Engineer: The target is an acetyltransferase from an unclassified Variovorax, possibly one domain of it: MPMDYLRKIEKADFPLRVEEANDINNVVVLKAAGFVEAEMENVPSSDPAERFEVAVVRRITPLGRAALERLNRDASPTGH

The starting nanobody, numbered sequentially like the target, is: QVQLQESGGGLVQPGGSLRLSCAASGSTISNDFVGWYRQAPGKQREQVATIGPDGNTIYADSVKGRFTISRDNAKNTVYLQMNSLKPEDTAVYYCNAFRPYDANFLFFSWGQGTQVTVSS

The predicted pose of the binder on its target:
Amino acid sequence: MPMDYLRKIEKADFPLRVEEANDINNVVVLKAAGFVEAEMENVPSSDPAERFEVAVVRRITPLGRAALERLNRDASPTGH
Amino acid sequence: QVQLQESGGGLVQPGGSLRLSCAASGSTISNDFVGWYRQAPGKQREQVATIGPDGNTIYADSVKGRFTISRDNAKNTVYLQMNSLKPEDTAVYYCNAFRPYDANFLFFSWGQGTQVTVSS
Repeated sequence: MPMDYLRKIEKADFPLRVEEANDINNVVVLKAAGFVEAEMENVPSSDPAERFEVAVVRRITPLGRAALERLNRDASPTGH
Repeated sequence: QVQLQESGGGLVQPGGSLRLSCAASGSTISNDFVGWYRQAPGKQREQVATIGPDGNTIYADSVKGRFTISRDNAKNTVYLQMNSLKPEDTAVYYCNAFRPYDANFLFFSWGQGTQVTVSS
């Protein structure tokens, strides 16, 4: 879930290098939303069937931080 | 299914202004985030501006101070006011909407866009 990933990286050191495929997919969605500034890097591979991408998250935008604050404020008390 | 239609593009001289419209049909977008994007020839699509349902906005650094995103929920429409246009603003402009709090954080479908050309 893209918002769960955004919460996970909320206090990360930037720039943040992201290499796991599921995390990269979340960054793509968050970038398109304007919640992060990020760059996608294609890593060369000798196997065209196995593409390797890296995302570098530069920062969480003020819009992304506001979306996180709203998510946290609207959440039910801790319990699930 | 919601459909988004971009309009308002055209040919304008440097320093000129245009107002783009992103009109929604099929569903109300008043509780959605809506973004404007642009793609120039030979370049990747880039985020230009986004407005949330609470009125919070973000702008790309290259347009900050020149472009303004706004929302008119009565018309189910989002606007991009573009002032002080420069040749580097030349691109096809697209809008899209999304719901980040839903279980599937998915964008709606991309439209054909509206061409903006800034040339002397």

Analyst: All structures and binding outcomes here are computed, not measured.

Engineer: Does T57A/F107Q impair the nanobody's predicted binding?

Analyst: No, it is left intact. Binder T57 only grazes target L63, and F107 in CDR3 rests on target A32 and A33. Neither replacement makes steady contact, so both side chains seem dispensable. The starting design remains the parent sequence.

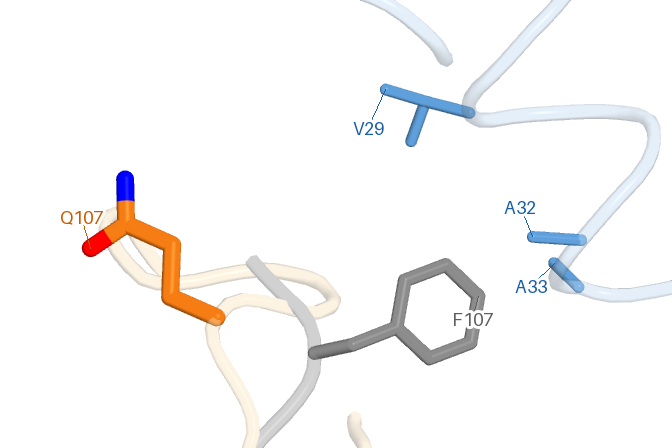
F107Q near target V29, A32 and A33, with the old side chain gray, the new orange and target residues blue. These views use one predicted model apiece and draw its polar contacts as dashes; some don't hold up in repeat predictions, and the text doesn't count them.

Engineer: Does I58F/N104G sacrifice binding strength?

Analyst: No, predicted strength improves, making this the parent sequence. In CDR2, F58 keeps isoleucine's contacts with target T61 and L63 and adds G34 and E37. G104 brushes the target's N-terminus, and binder T50 gains a hydrogen bond to target A33's backbone. Either replacement could be responsible.

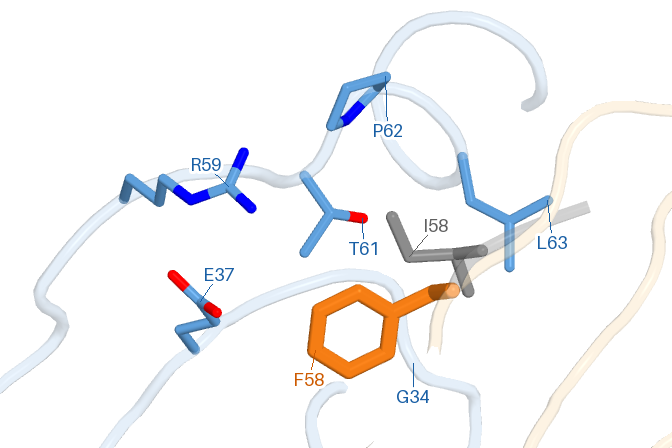
I58F among target G34, E37, T61 and L63.

Engineer: What is the expected outcome of Y101I/D102Y/F107M?

Analyst: Likely comparable, so the parent sequence stays. I101 leaves target M1 and M107 leaves target A32. Y102 trades aspartate's salt bridge with target R7 for packing but keeps the backbone hydrogen bond, suggesting the charge is optional.

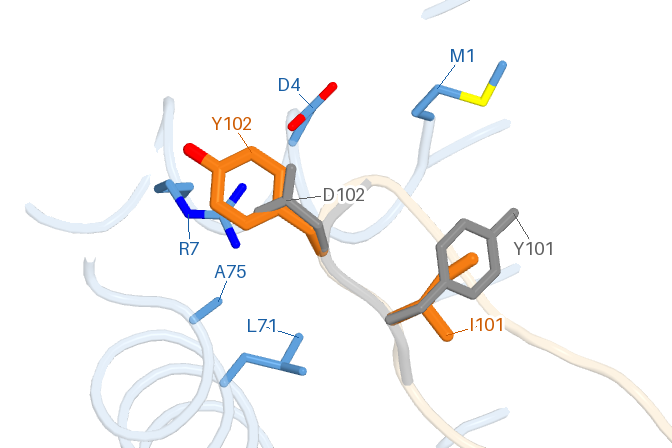
D102Y and Y101I near target M1, R7 and L71.

Engineer: Is F33L/P53E/N56L a stronger binder?

Analyst: No, it is predicted to be much weaker. In CDR1, L33 still touches target F35 and L63 but no longer reaches A67. E53 gains a salt bridge with target R70 and L56 meets target P62, while binder D102 loses its bonds to R7. The missing ring may matter, but it isn't isolated.

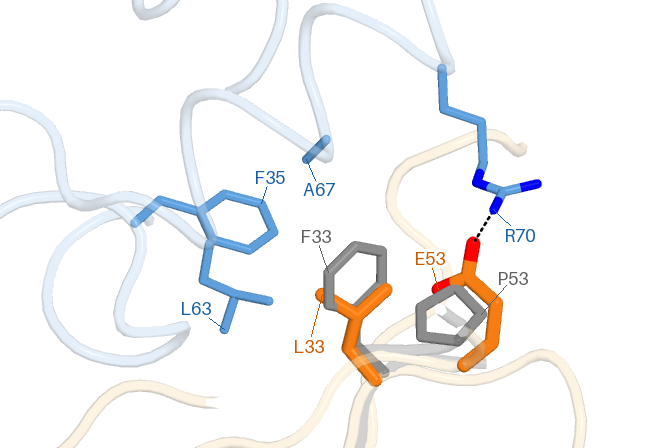
F33L and P53E with target F35, L63, A67 and R70.

Engineer: Does F58L/Y101R/D102T impair binding?

Analyst: Yes, in the prediction. L58 loses target E37, R101 leaves target M1, and T102 loses both the salt bridge and the backbone bond to target R7. Binder T50's hydrogen bond also disappears. Losing these backbone anchors plausibly contributes.

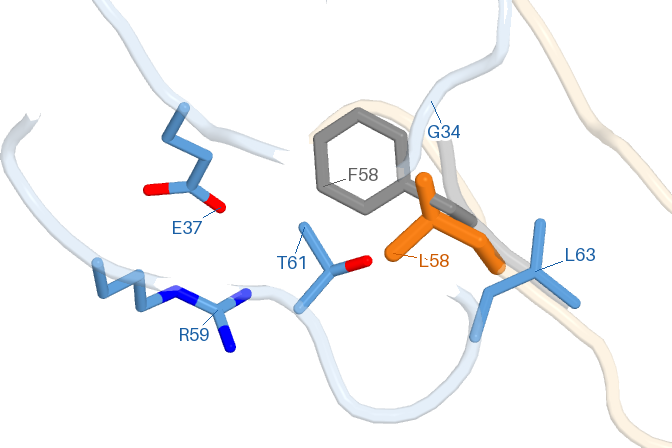
F58L beside target G34, E37, T61 and L63.

Engineer: Does D102R/F105G cost binding strength?

Analyst: Yes, the predicted cost is large. R102 loses target R7, perhaps through repulsion between positive charges. F105 covers a hydrophobic patch of target P2, M3, V29, A33 and F35, which glycine has no side chain to fill.

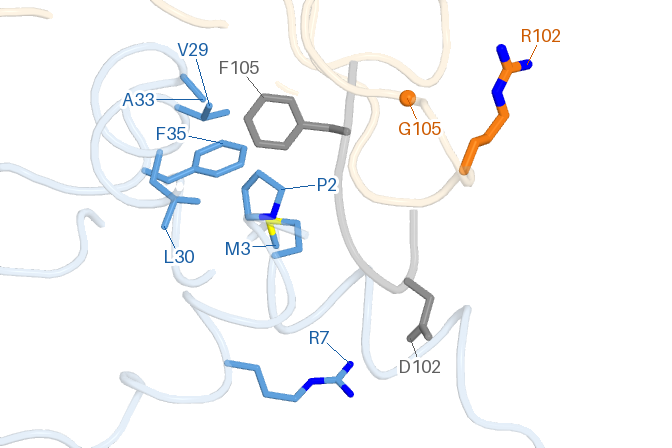
F105G and D102R near target M3, R7, V29 and F35.

Engineer: What should we expect from F33P/D54Y/F58Y?

Analyst: Severe impairment is predicted, with no reliable bound arrangement to inspect. Proline removes the ring that meets target F35, L63 and A67, and Y54 cannot keep aspartate's salt bridges with target R70 and R73. Y58 only adds a hydroxyl. The cause remains uncertain.

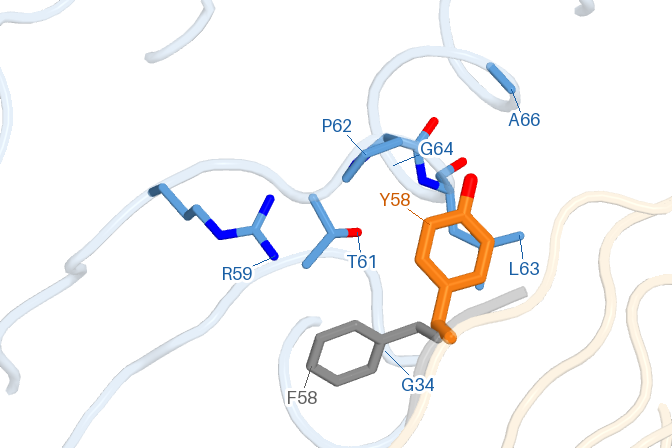
F58Y laid onto the parent sequence's pose, near target G34, T61 and L63.

Engineer: Does F33Y/F58Q bind more strongly?

Analyst: Yes, it is predicted to, and becomes the parent sequence. Y33 keeps the ring against target F35, L63 and A67. Q58 keeps target G34, T61 and L63 but loses E37, so it evidently needs no ring. The contacts don't explain the gain.

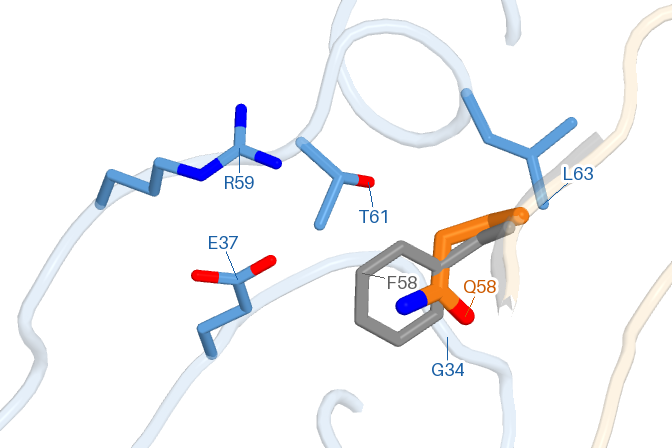
F58Q near target G34, E37, T61 and L63.

Engineer: Does Y33T/D102V/A103N harm binding?

Analyst: Yes, the prediction falls sharply and the placement is unreliable. Threonine is probably too short to replace Y33. The other replacements alter the CDR3 stretch where D102 holds target R7 and A103 bonds backbone to backbone with target M3 and D4.

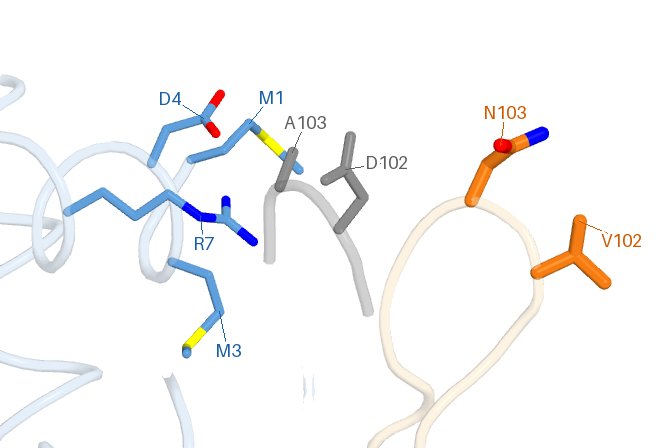
A103N and D102V laid onto the parent sequence's pose, near target M3, D4 and R7.

Engineer: Does Q58Y/A103S sacrifice strength?

Analyst: No, predicted strength is preserved. Y58 adds packing and a hydrogen bond with target E37, for no evident benefit. S103 keeps alanine's backbone bonds and its contact with target M1. The parent sequence stays.

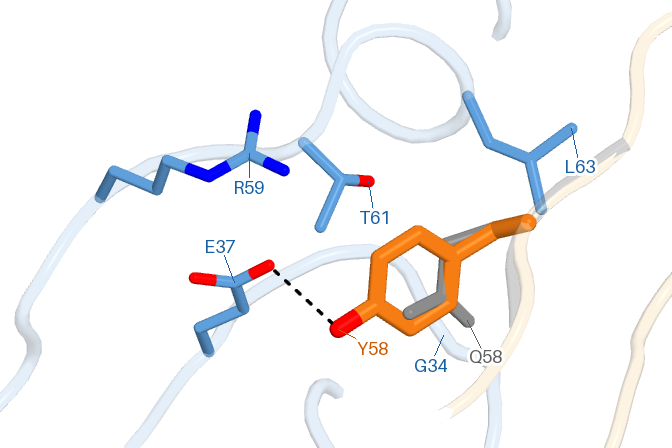
Q58Y beside target G34, E37, T61 and L63.

Engineer: What is the outlook for N31L/Y33L?

Analyst: It is predicted to bind far more weakly, with no dependable pose. Binder N31 only skims target R70, whereas Y33 sits against target F35, L63 and A67. Every candidate so far without an aromatic residue at 33 fares badly, which makes the ring the likelier cause.

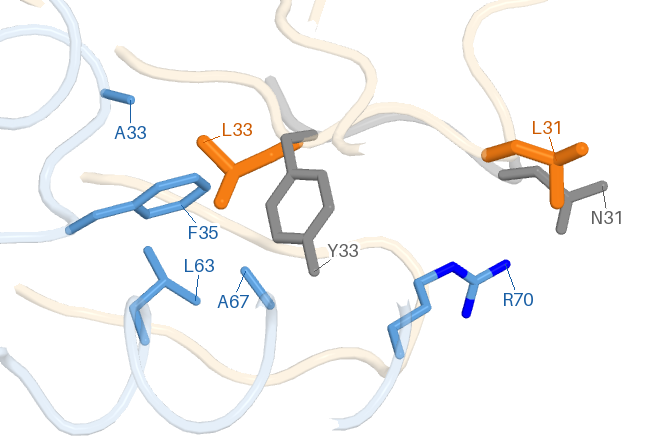
Y33L and N31L with target F35, L63, A67 and R70.

Engineer: Is F98I/D102H stronger?

Analyst: No, it is expected to bind much more weakly. In CDR3, I98 keeps target A33 but loses F35. H102 loses the salt bridge, keeps the backbone bond to target R7 and touches A75. Since a candidate with Y102 tolerates losing that bridge, I suspect F98I more.

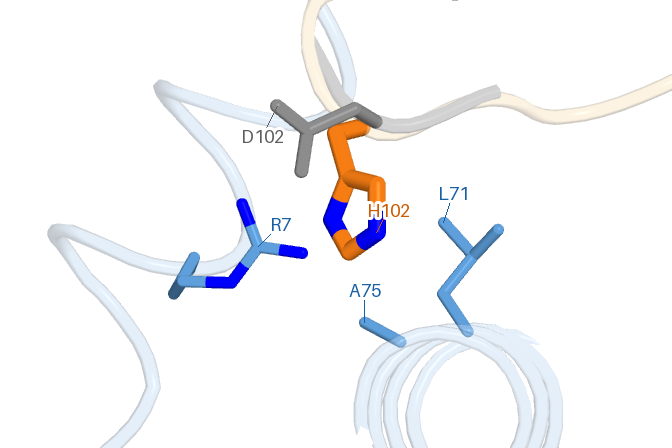
D102H near target R7, L71 and A75.

Engineer: Does Q58N/F105Y impair binding?

Analyst: No, predicted binding holds, and the parent sequence stays. N58 keeps glutamine's contacts. Y105 leaves the hydrophobic patch, but binder Y101 gains target M3, L71 and a hydrogen bond to D4, possibly compensating.

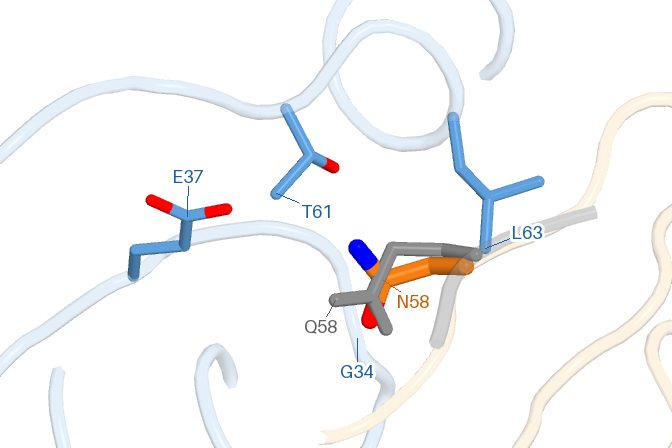
Q58N near target G34, T61 and L63.

Engineer: Does Q58Y/P100I give up strength?

Analyst: Yes, a great deal by prediction. Y58 again bonds to target E37, and I100 touches target M3, F35 and L71 just as proline does. Q58Y is tolerated alongside A103S, which points to P100I. Proline's rigidity may hold CDR3 in shape, as binder A103 and F107 also lose packing.

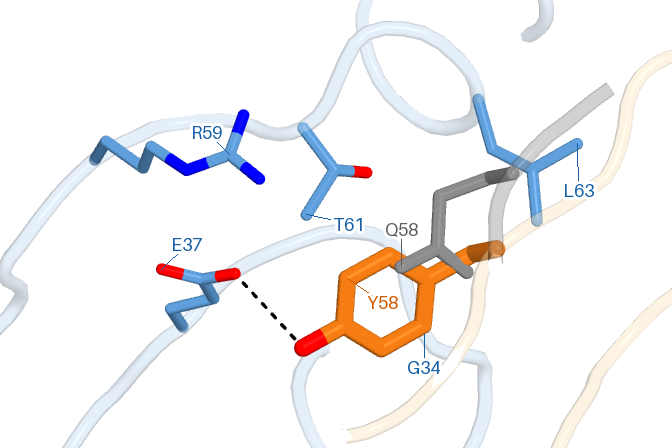
Q58Y with target G34, E37, T61 and L63.

Engineer: How is P53M/F98Y/G104I expected to fare?

Analyst: Likely far worse, and the complex cannot be placed with confidence. In the parent sequence, P53 meets target R70, F98 lies on target A33 and F35, and G104 skirts the target's N-terminus. A hydroxyl at 98 or bulk at 104 might fit poorly, but that is conjecture.

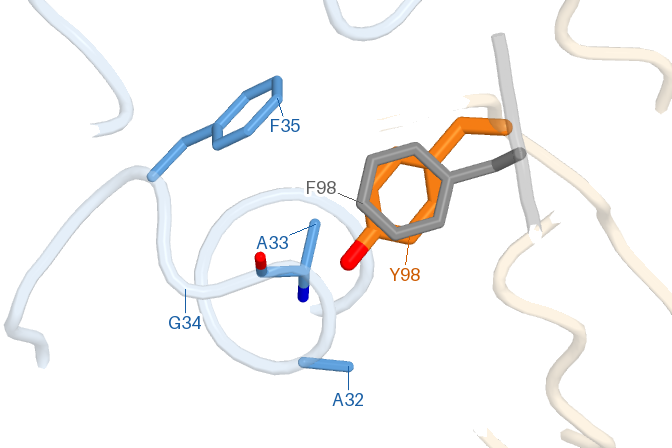
F98Y beside target A32, A33, G34 and F35.

Engineer: Is T50I/G104R a tighter binder?

Analyst: No, it is modelled as weaker. I50 packs against target A33 and L63 but lacks the hydroxyl that bonds to A33's backbone. R104 finds no stable partner. Binder Q58 and Y101 gain hydrogen bonds, apparently without making up the loss.

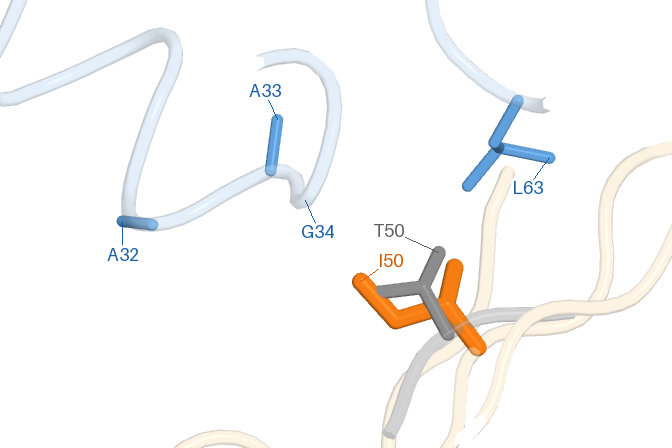
T50I near target A32, A33, G34 and L63.

Engineer: Does T57D/D102N/F105M impair binding?

Analyst: No, it improves predicted binding and becomes the parent sequence. D57 makes no steady contact. N102 keeps the backbone bond to target R7 without the salt bridge. Flexible, nonpolar M105 covers target P2, V29, A33 and F35, losing M3, while binder A103 gains packing on D4. CDR3 may settle better, though no single replacement earns the credit.

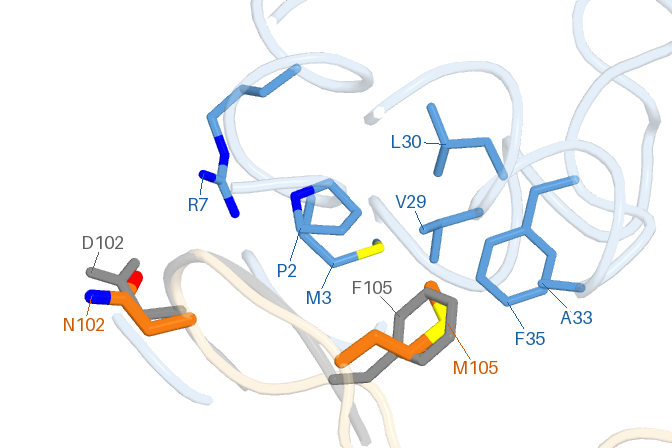
F105M and D102N with target P2, R7, V29, A33 and F35.

Engineer: Does T50V/A103V sacrifice strength?

Analyst: Yes, predicted strength drops. V50 resembles threonine in shape and keeps target L63, but loses the hydrogen bond to A33. V103 loses the backbone bonds to target M3 and D4, perhaps because it branches so close to the main chain.

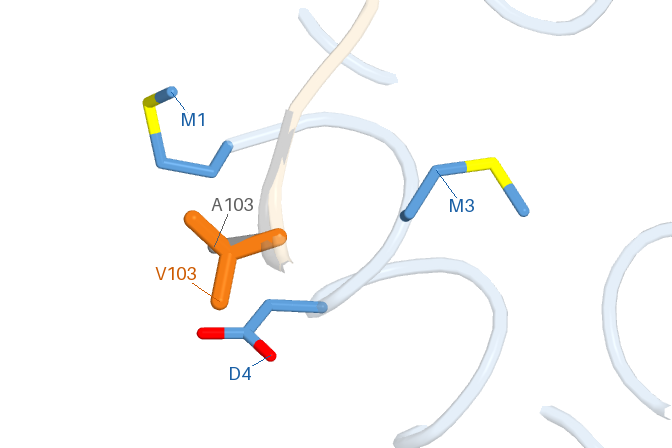
A103V near target M1, M3 and D4.

Engineer: What is the expected result of D54S/A103L?

Analyst: Likely comparable, so the parent sequence stays. S54 gives up the salt bridge with target R70 at no apparent cost. L103 branches farther out than valine and keeps alanine's packing and backbone bonds, so size alone seems no obstacle.

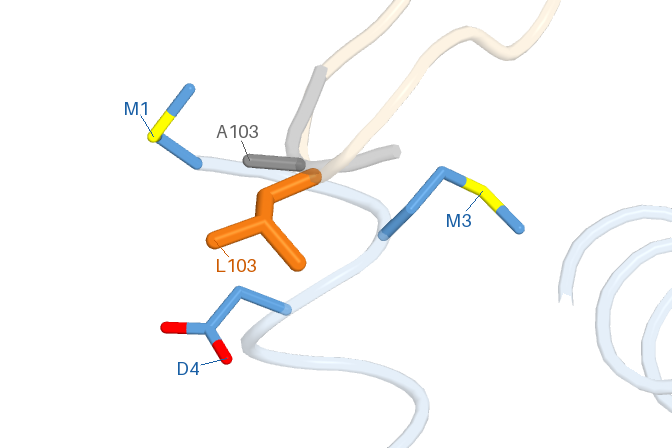
A103L near target M1, M3 and D4.

Engineer: Which design is best overall?

Analyst: The one carrying F33Y/T57D/I58Q/D102N/N104G/F105M. It is predicted to bind far better than the start, with a confidently modelled interface.

Its sequence is: QVQLQESGGGLVQPGGSLRLSCAASGSTISNDYVGWYRQAPGKQREQVATIGPDGNDQYADSVKGRFTISRDNAKNTVYLQMNSLKPEDTAVYYCNAFRPYNAGMLFFSWGQGTQVTVSS

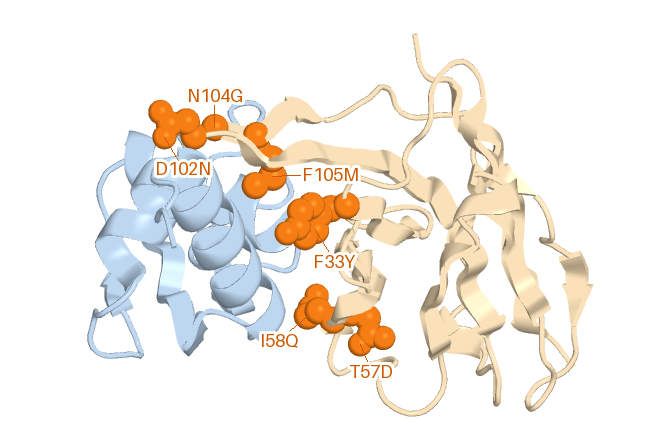
The final complex, with the target pale blue, the binder pale orange and side chains that differ from the start as orange spheres.

Engineer: What does this target want from a binder?

Analyst: The predictions favor nonpolar cover over target A33, F35 and L63, secured by hydrogen bonds involving the backbone. On the binder, that means tyrosine or phenylalanine at 33, phenylalanine at 98, proline at 100, and methionine or phenylalanine at 105. They also favor T50's hydroxyl, glycine at 104, and residues that preserve the backbone bonds: asparagine or aspartate at 102, and alanine, serine or leucine at 103.

Binder positions 57, 58 and 107 are more forgiving, and the salt bridges to target R7 and R70 appear optional. The predictions argue against losing the ring at 33, replacing F98 or P100, nonpolar residues at 50, arginine at 102, valine at 103, bulk at 104 and glycine at 105. These preferences are inferences, because every candidate combines replacements.